Mutating a minibinder against a DUF302 domain-containing protein

The starting design was a 63-residue minibinder that laid two helices and the loop between them against a mostly helical face of its target, a DUF302 domain-containing protein from Eisenbacteria bacterium. All structures and effects on binding described here came from computation, not from experiment.

Target sequence: MRTLRTLSLLGLAAGALVLAEHATNTPSRAVEPSSAGAVATNSGADEDHSVHVLRATVDGTEEEVLAKLRRAVEESGLRVMSELHQSKALATAGATVQSETFFVGNPELGKHLFAIEPGAGVVLPMRMNVYVDAAGHTTIAYIPPSLELAAFGNADLDRAAQKLDAKLAGIVESAQH

Starting binder: MSKIEELVNLLVFLLFEDPEEEAKIDFEELYRIFAPRIGVSEEEKEETKQKFMKKWREKKAAQ

Structure prediction before any mutation:
């Protein structure tokens, strides 16, 4: 119990840089000129960023849901390899948020995926976020591994990623109980 | 751990969520992907498949 907490805390300090990228004042980077002429072609879910994030509301406090998610991850044969606590990181900038991210992986799996694609560290280990929305609902969120790993254009990696989609879906379902 | 056992553990992990019939089918494809990278030969495939099915079923029964 005591040694696992220490390792988790050490990993959190490095993750603050990820959230600093969200703090940039460039929301209009979302490309005003390209959307004006494409209305007739924009019918696919691939062009709506919100459809690529899977969300599930889970009964309980943020702390209770984090415990359920950790249990479900461990029972699936994956590990919580590191954590980023956005609540703590963003508090240094005066923000009040309830958001924590688990970096979920398995080194025995990871070594084989990295053998296929050495640059897979861009999206591995997988991220599972727990946050509390404005209505007070605790939510587990993630992007399916098949969507993230598809960026490499490798059919073998795509096939393995589809199995990881099923694994994460099972983790969320388990955490809801 | 042997190379066969390493591959079996990987494939049981990846295929655990599937029904048994689907897991048997998808075993072939994932074997093709991972066996060469781990160093398990085609001659070892039947032994590997039998060990996979045994461990997969044992894990399902413990669920």
């Amino acid at each position: 119990m005591r040694t696992l907490r220490t390792l988790s805390l050490l990993g959190l300090a490095a993750g603050a840089l990820v959230l600093a990228e969200h703090a940039t004042n460039t929301p209009s980077r979302a490309v005003e000129p390209s959307s004006a002429g494409a209305v007739a072609t924009n019918s696919g879910a691939d062009e709506d960023h919100s459809v690529h994030v899977l969300r599930a509301t889970v009964d309980g406090t943020e702390e209770e849901v984090l415990a359920k998610l950790r249990r479900a991850v461990e029972e699936s044969g994956l590990r919580v390899m590191s954590e980023l606590h956005q609540s703590k990181a963003l508090a240094t900038a005066g923000a009040t948020v309830q958001s924590e991210t688990f970096f979920v992986g398995n080194p025995e799996l990871g070594k084989h995926l990295f053998a296929i694609e050495p640059g897979a560290g861009v999206v591995l280990p997988m991220r599972m976020n727990v946050y509390v929305d404005a209505a007070g609902h605790t939510t587990i969120a993630y992007i399916p591994p098949s969507l993230e790993l598809a960026a490499f254009g490798n059919a073998d990696l795509d096939r393995a990623a589809q199995k990881l989609d099923a694994k994460l879906a099972g983790i969320v379902e388990s955490a809801q109980h | 751990m042997s190379k066969i056992e390493e591959l079996v553990n990987l494939l049981v992990f990846l295929l655990f969520e599937d029904p048994e019939e689907e897991a048997k089918i998808d075993f072939e494809e994932l074997y093709r992907i991972f066996a060469p990278r781990i160093g398990v030969s085609e001659e070892e495939k039947e032994e590997t498949k039998q060990k996979f099915m045994k461990k997969w079923r044992e894990k399902k029964a413990a669920q």

On the binder's first helix, Phe13 rested against target Gly77, Leu78, Leu109 and Lys167, and Glu17 in the following loop formed a salt bridge with that lysine. On the second helix, Ile33, Phe34, Arg37 and Ile38 covered a stretch including target His112, Ile116, Asp156 and Arg159. Binder Asp18, Asp26 and Glu29 paired with target Lys163 or Arg159. Each mutant was built on, and compared with, the best design so far, called the incumbent.

K24E with I38L left predicted affinity about the same, and neither was kept. Binder position 24 had no lasting contact with the target as lysine or glutamate. At 38, leucine lay against target His112 as isoleucine had, a reasonable result for two similarly sized hydrocarbons.

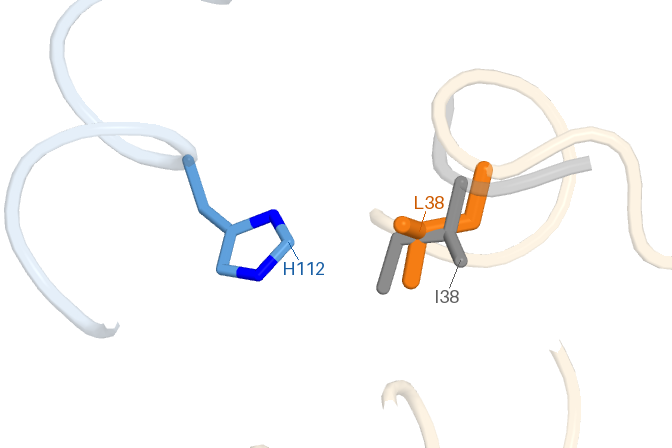
I38L beside target His112, with the old side chain in gray, the new one in orange and the target in blue. Each close-up shows one of several predicted models, with close polar atoms joined by dashes; the text follows the consensus of the predictions, so the two can differ.

P19T with E28P was predicted to strengthen binding, and this mutant became the incumbent. Neither binder position, 19 in the loop or 28 in the second helix, touched the target consistently before or after, so contacts did not explain the gain. Moving a proline may have altered backbone preferences, but the two mutations were never separated.

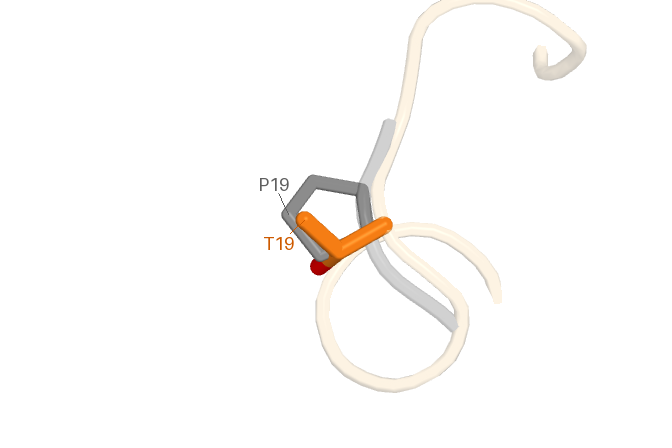
P19T, with no target residue near enough to be drawn.

F34W with R37K came out far behind in the prediction. Binder Phe34 had touched target His112, Ile116 and Ala160, and tryptophan traded Ala160 for Leu113. Lys37 retained arginine's contact with target Ile116 and its salt bridge to Asp156, but binder Arg32 lost its own bridge to Asp156. The larger ring may have shifted the helix, although either mutation could have been responsible.

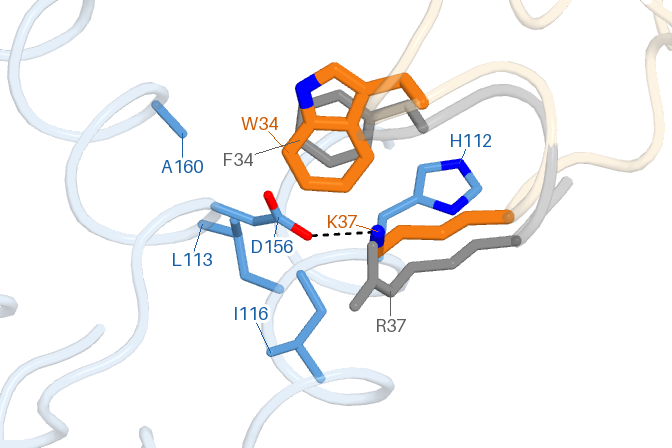
F34W and R37K with target His112, Leu113, Ile116, Asp156 and Ala160.

F13Y with L30N was a much poorer predicted binder, and no reliable pose emerged. Tyrosine added a hydroxyl to the binder ring that had sat by target Leu78 and Leu109, while asparagine replaced a leucine that had grazed target Arg159 and Lys163. Burying either polar group could have been costly.

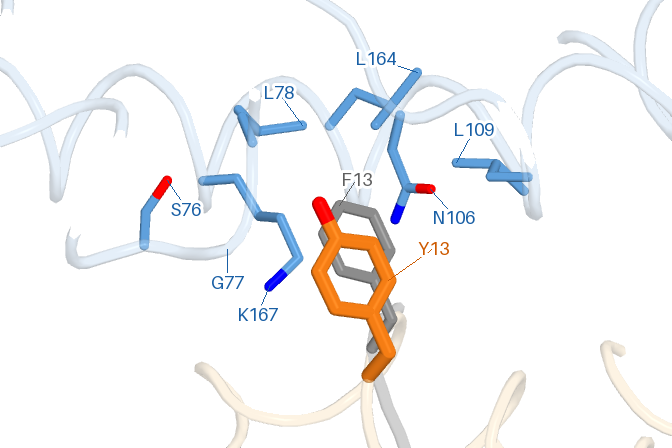
F13Y with target Gly77, Leu78, Leu109 and Lys167.

I33H alone lowered predicted affinity sharply and left the placement of the binder uncertain. Its Ile33 had lain against target Asp156 and Arg159. Charged side chains still offer nonpolar carbons to pack against, and a compact hydrocarbon probably suited that surface better than a flat, polar imidazole.

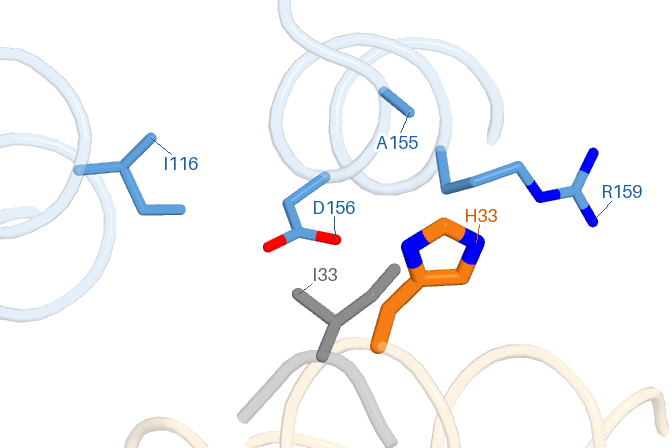
I33H with target Ile116, Asp156 and Arg159.

E6L with L15F was predicted to weaken binding. Binder Glu6 had made a salt bridge to target Lys111 and a hydrogen bond to His112, and leucine replaced neither. Phe15 leaned on target Lys163 as Leu15 had, but binder Glu17 lost its hold on target Lys167. The cost could not be assigned to one mutation.

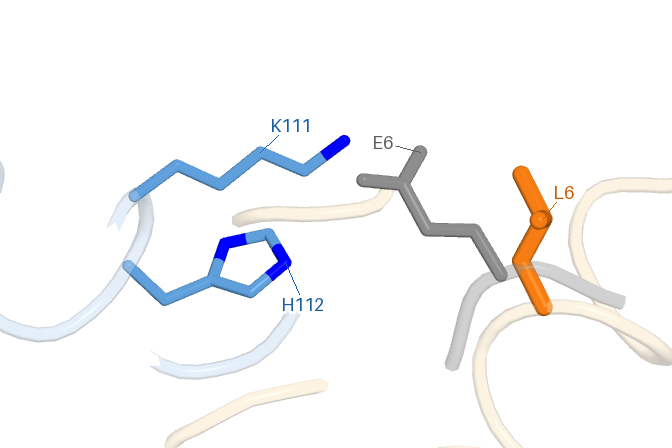
E6L with target Lys111 and His112.

For F13V with E17L, predicted affinity decreased steeply. Binder Val13 kept the backbone hydrogen bond to target Lys167 and touched Asn106 and Leu109, but did not reach Gly77 or Leu78. Leu17 lay against target Ser76 and Lys167 without a charge to pair with the lysine. Lost packing and the lost salt bridge may both have mattered.

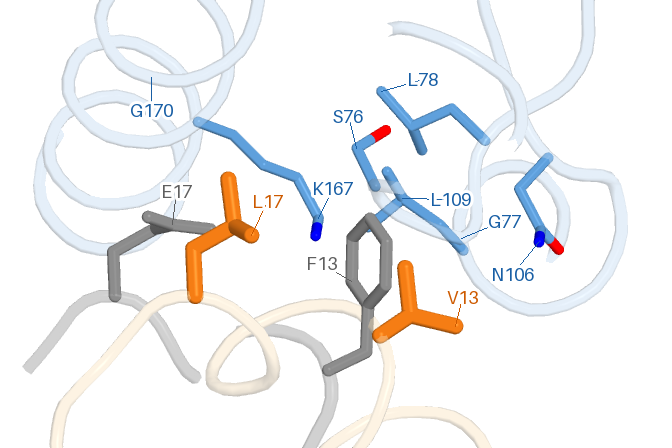
F13V and E17L with target Ser76, Gly77, Leu78, Asn106, Leu109 and Lys167.

F13T with I38Y came out behind in the prediction. Binder Thr13 held only the backbone hydrogen bond to target Lys167. Tyr38 stayed against target His112 and added hydrogen bonds to it and to Glu108, while binder Glu6 lost its polar contacts. The new bonds apparently did not make up for what was given away.

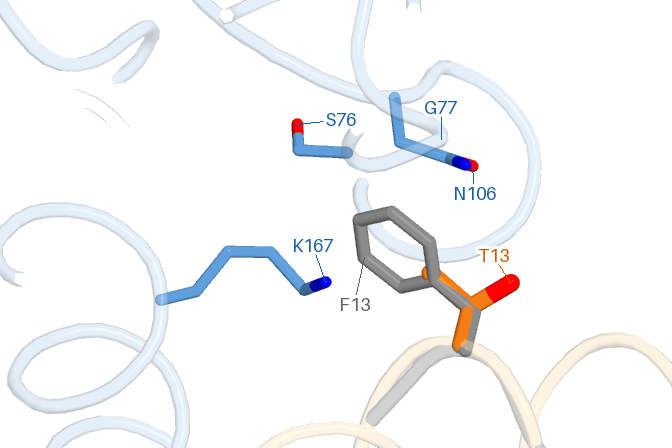
F13T, with the old binder laid onto the new pose, near target Ser76, Gly77, Asn106 and Lys167.

I38L by itself made no real difference to predicted binding and was not carried forward. Leucine again covered target His112. Although binder Phe34 slipped off target Ile116 and Ala160, position 38 seemed to accept either isomer.

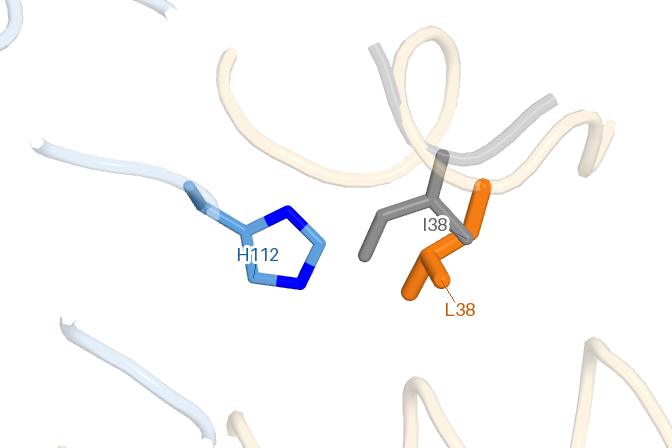
I38L next to target His112.

E6A finished level with the incumbent in the prediction, so Glu6 stayed. Alanine gave up the salt bridge to target Lys111 and the hydrogen bond to His112, suggesting that they were worth little overall, perhaps because target Glu108 had repelled the glutamate in the starting pose. That cast some suspicion on L15F in the earlier pair, though leucine and alanine need not behave alike.

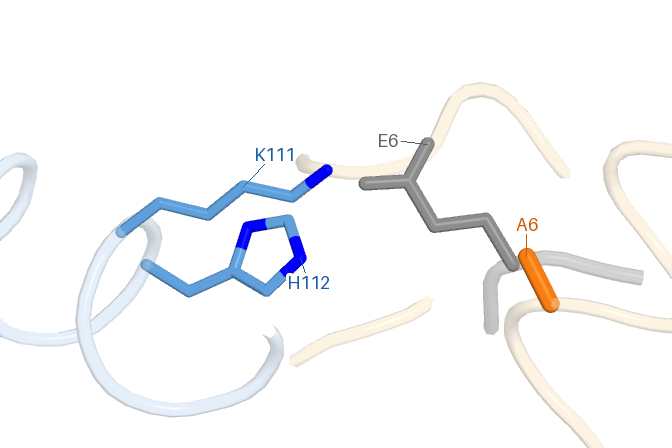
E6A with target Lys111 and His112.

F34M made a poorer predicted binder. Where the binder's phenylalanine had pressed on target His112, Ile116 and Ala160, methionine only brushed Leu109, His112 and Leu113. Hydrophobicity alone was seemingly not enough, and the rigid ring probably filled this patch better than a flexible chain.

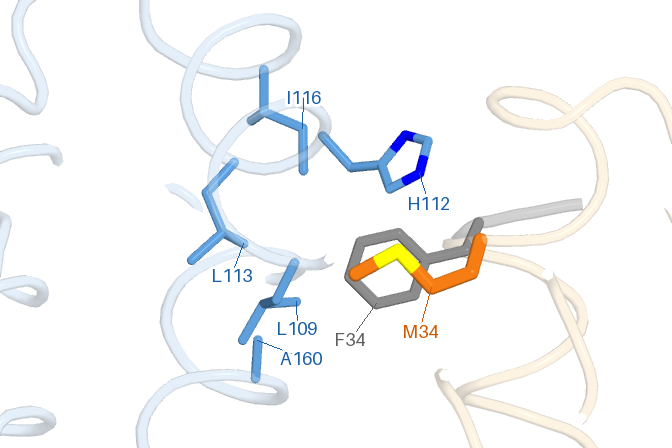
F34M with target Leu109, His112, Leu113, Ile116 and Ala160.

With E17G, predicted affinity decreased. Glycine removed the packing on target Ala166 and Lys167 along with the salt bridge to the latter, and a new backbone hydrogen bond from binder Phe16 to that lysine did not compensate. The glutamate therefore appeared useful, though glycine may also have loosened the loop.

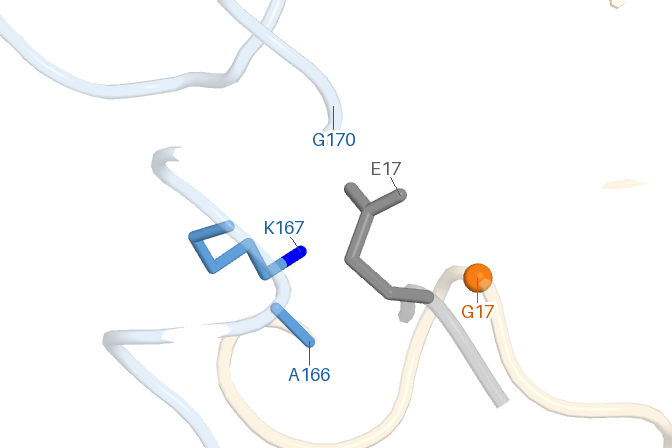
E17G with target Ala166, Lys167 and Gly170.

F13K with E29D was predicted to weaken binding greatly. Binder Lys13 kept the backbone hydrogen bond and touched target Asn106, but abandoned the ring's packing and brought a positive charge near target Lys167, which lost its salt bridge with binder Glu17. The shorter Asp29 still paired with target Arg159 but no longer lay along it. Position 13 looked the likelier culprit, without being isolated.

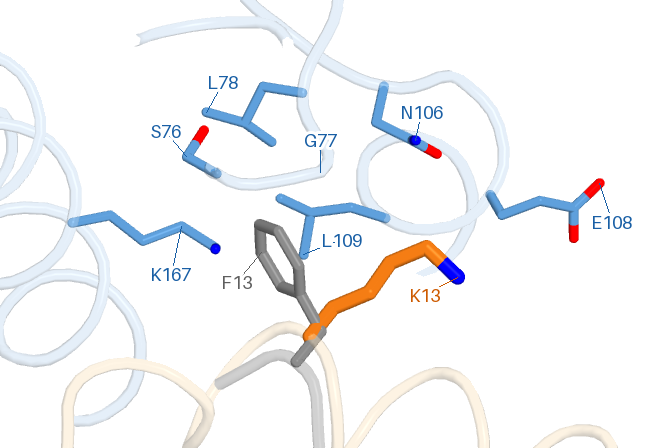
F13K with target Gly77, Leu78, Asn106, Leu109 and Lys167.

F13Q with D18N fell far behind in the prediction and yielded no dependable pose. The binder lost both its aromatic ring by target Leu78 and Leu109 and the charge with which Asp18 had paired with target Lys163. Their separate effects could not be told apart.

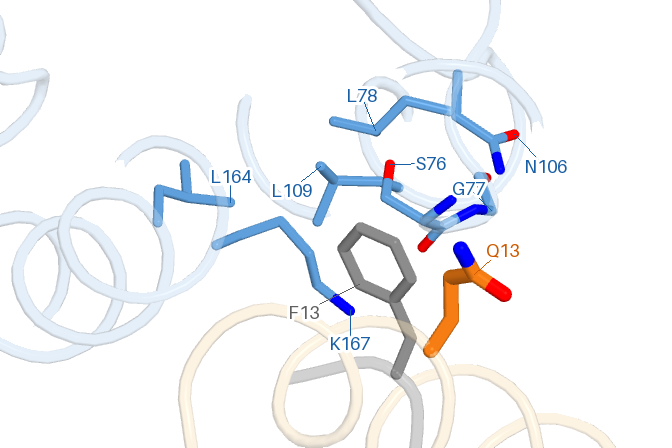
F13Q, laid onto the earlier design's pose, with target Gly77, Leu78, Leu109 and Lys167.

E29Q with L30E was a poorer predicted binder. Gln29 lost the salt bridge to target Arg159 and only grazed it. Glu30 remained as marginal to target Arg159 and Lys163 as leucine had been. Moving the binder's negative charge along by one residue thus did not restore the ion pair.

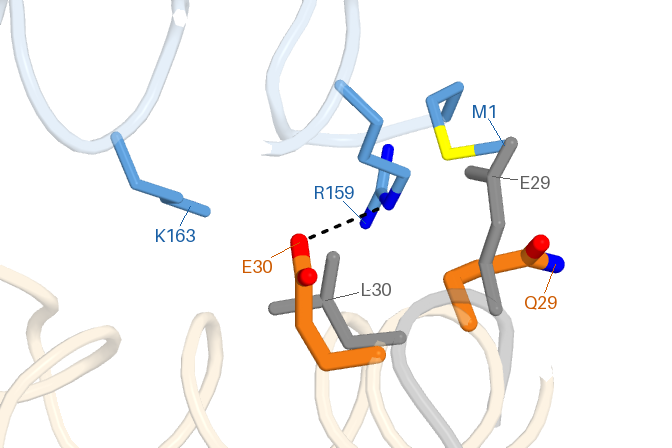
E29Q and L30E with target Arg159 and Lys163.

L30I increased predicted affinity and became the incumbent, joining P19T and E28P. Leucine had only skimmed target Arg159 and Lys163, whereas isoleucine settled against Arg159. Binder Leu14 and Phe34 also gained contact with target Leu109, while binder Glu6 and Leu10 let go of His112. Branching nearer the backbone may have improved the local fit and reseated the binder a little.

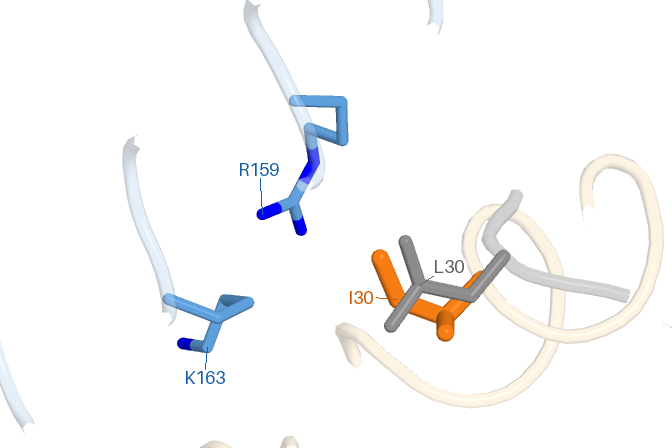
L30I with target Arg159 and Lys163.

R37K with I38L was predicted to weaken binding severely. In the new incumbent, Arg37 lay across target His112 and Ile116, but lysine merely brushed Ala115. Leu38 kept its His112 contact. Since I38L had been neutral in the previous incumbent, R37K was the probable cause, perhaps because lysine lacks arginine's broad, flat guanidinium group.

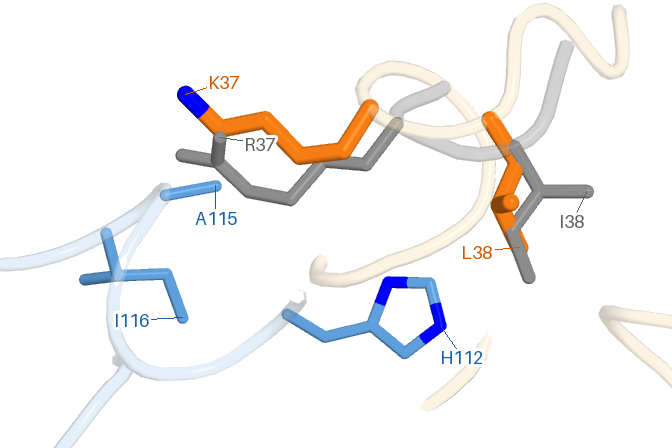
R37K and I38L with target His112, Ala115 and Ile116.

I30D with I33V came out far behind in the prediction, without a trustworthy pose. Both binder isoleucines had rested on target Arg159, and Ile33 on Asp156 as well. Aspartate removed nonpolar surface and valine shortened it, which plausibly undid that packing despite the charge complementary to arginine.

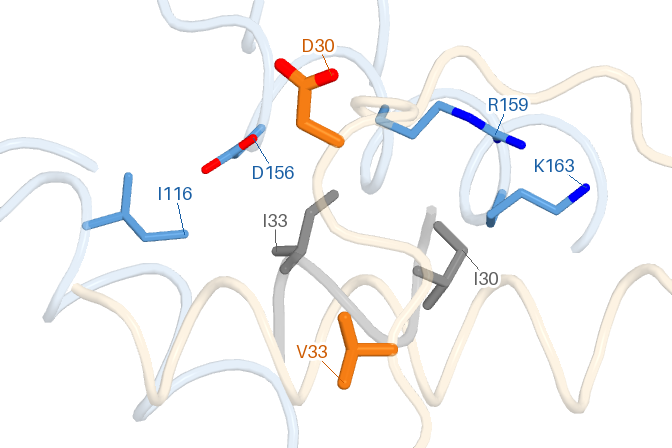
I30D and I33V, laid onto the earlier design's pose, with target Ile116, Asp156, Arg159 and Lys163.

For F13Q with E29Q, predicted affinity decreased. Binder Gln13 exchanged the ring's packing for hydrogen bonds to the backbone of target Gly77 and to Lys167. Gln29 made a hydrogen bond to target Arg159 in place of a salt bridge, and binder Glu17 lost its bridge to Lys167. Together, the new hydrogen bonds seemed a poor substitute.

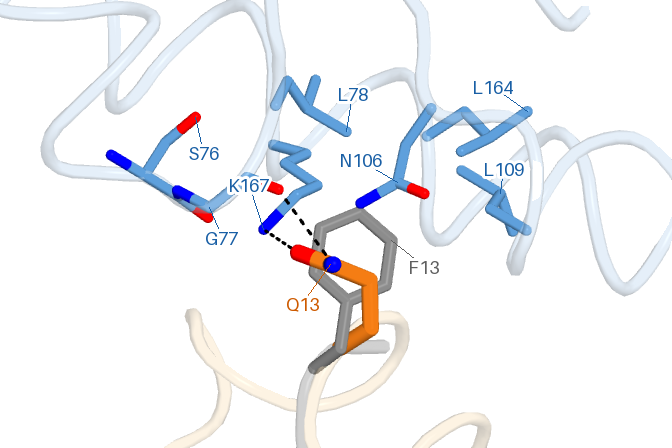
F13Q with target Gly77, Leu78, Asn106, Leu109 and Lys167.

The best design overall carried P19T, E28P and L30I. It was a far better predicted binder than the start, and its interface was modelled with confidence.

Final binder: MSKIEELVNLLVFLLFEDTEEEAKIDFPEIYRIFAPRIGVSEEEKEETKQKFMKKWREKKAAQ

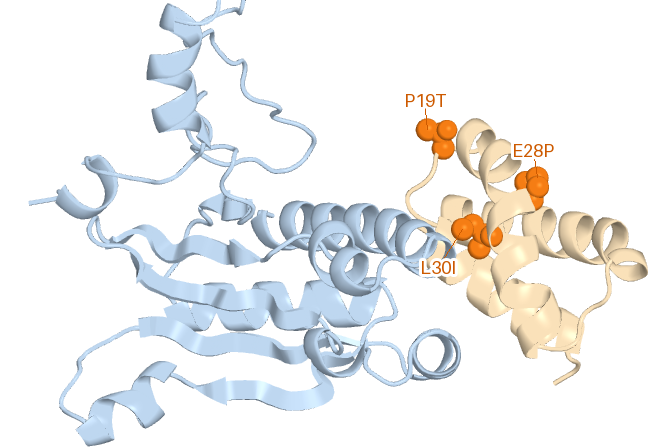
The final complex, with the target in pale blue, the binder in pale orange and the side chains that differ from the start as orange spheres.

For this target, the predictions favored nonpolar packing flanked by acidic side chains. Phenylalanine was preferred at binder position 13, against target Gly77, Leu78, Leu109 and Lys167, although every replacement came with a second mutation. Position 34 also favored phenylalanine, near target Leu109, His112 and Leu113. Isoleucines at 30 and 33 suited target Arg159, and arginine at 37 appeared to suit His112 and Ile116.

Binder Glu17 was worth keeping opposite target Lys167, as, on evidence from paired mutations only, were Asp18 opposite Lys163 and Glu29 opposite Arg159. Thr19 and Pro28 helped as a pair for reasons the contacts did not show, while position 6 tolerated alanine and 38 tolerated leucine. The predictions argued against small or polar residues at 13, polar ones at 30 and 33, methionine at 34, glycine at 17 and probably lysine at 37.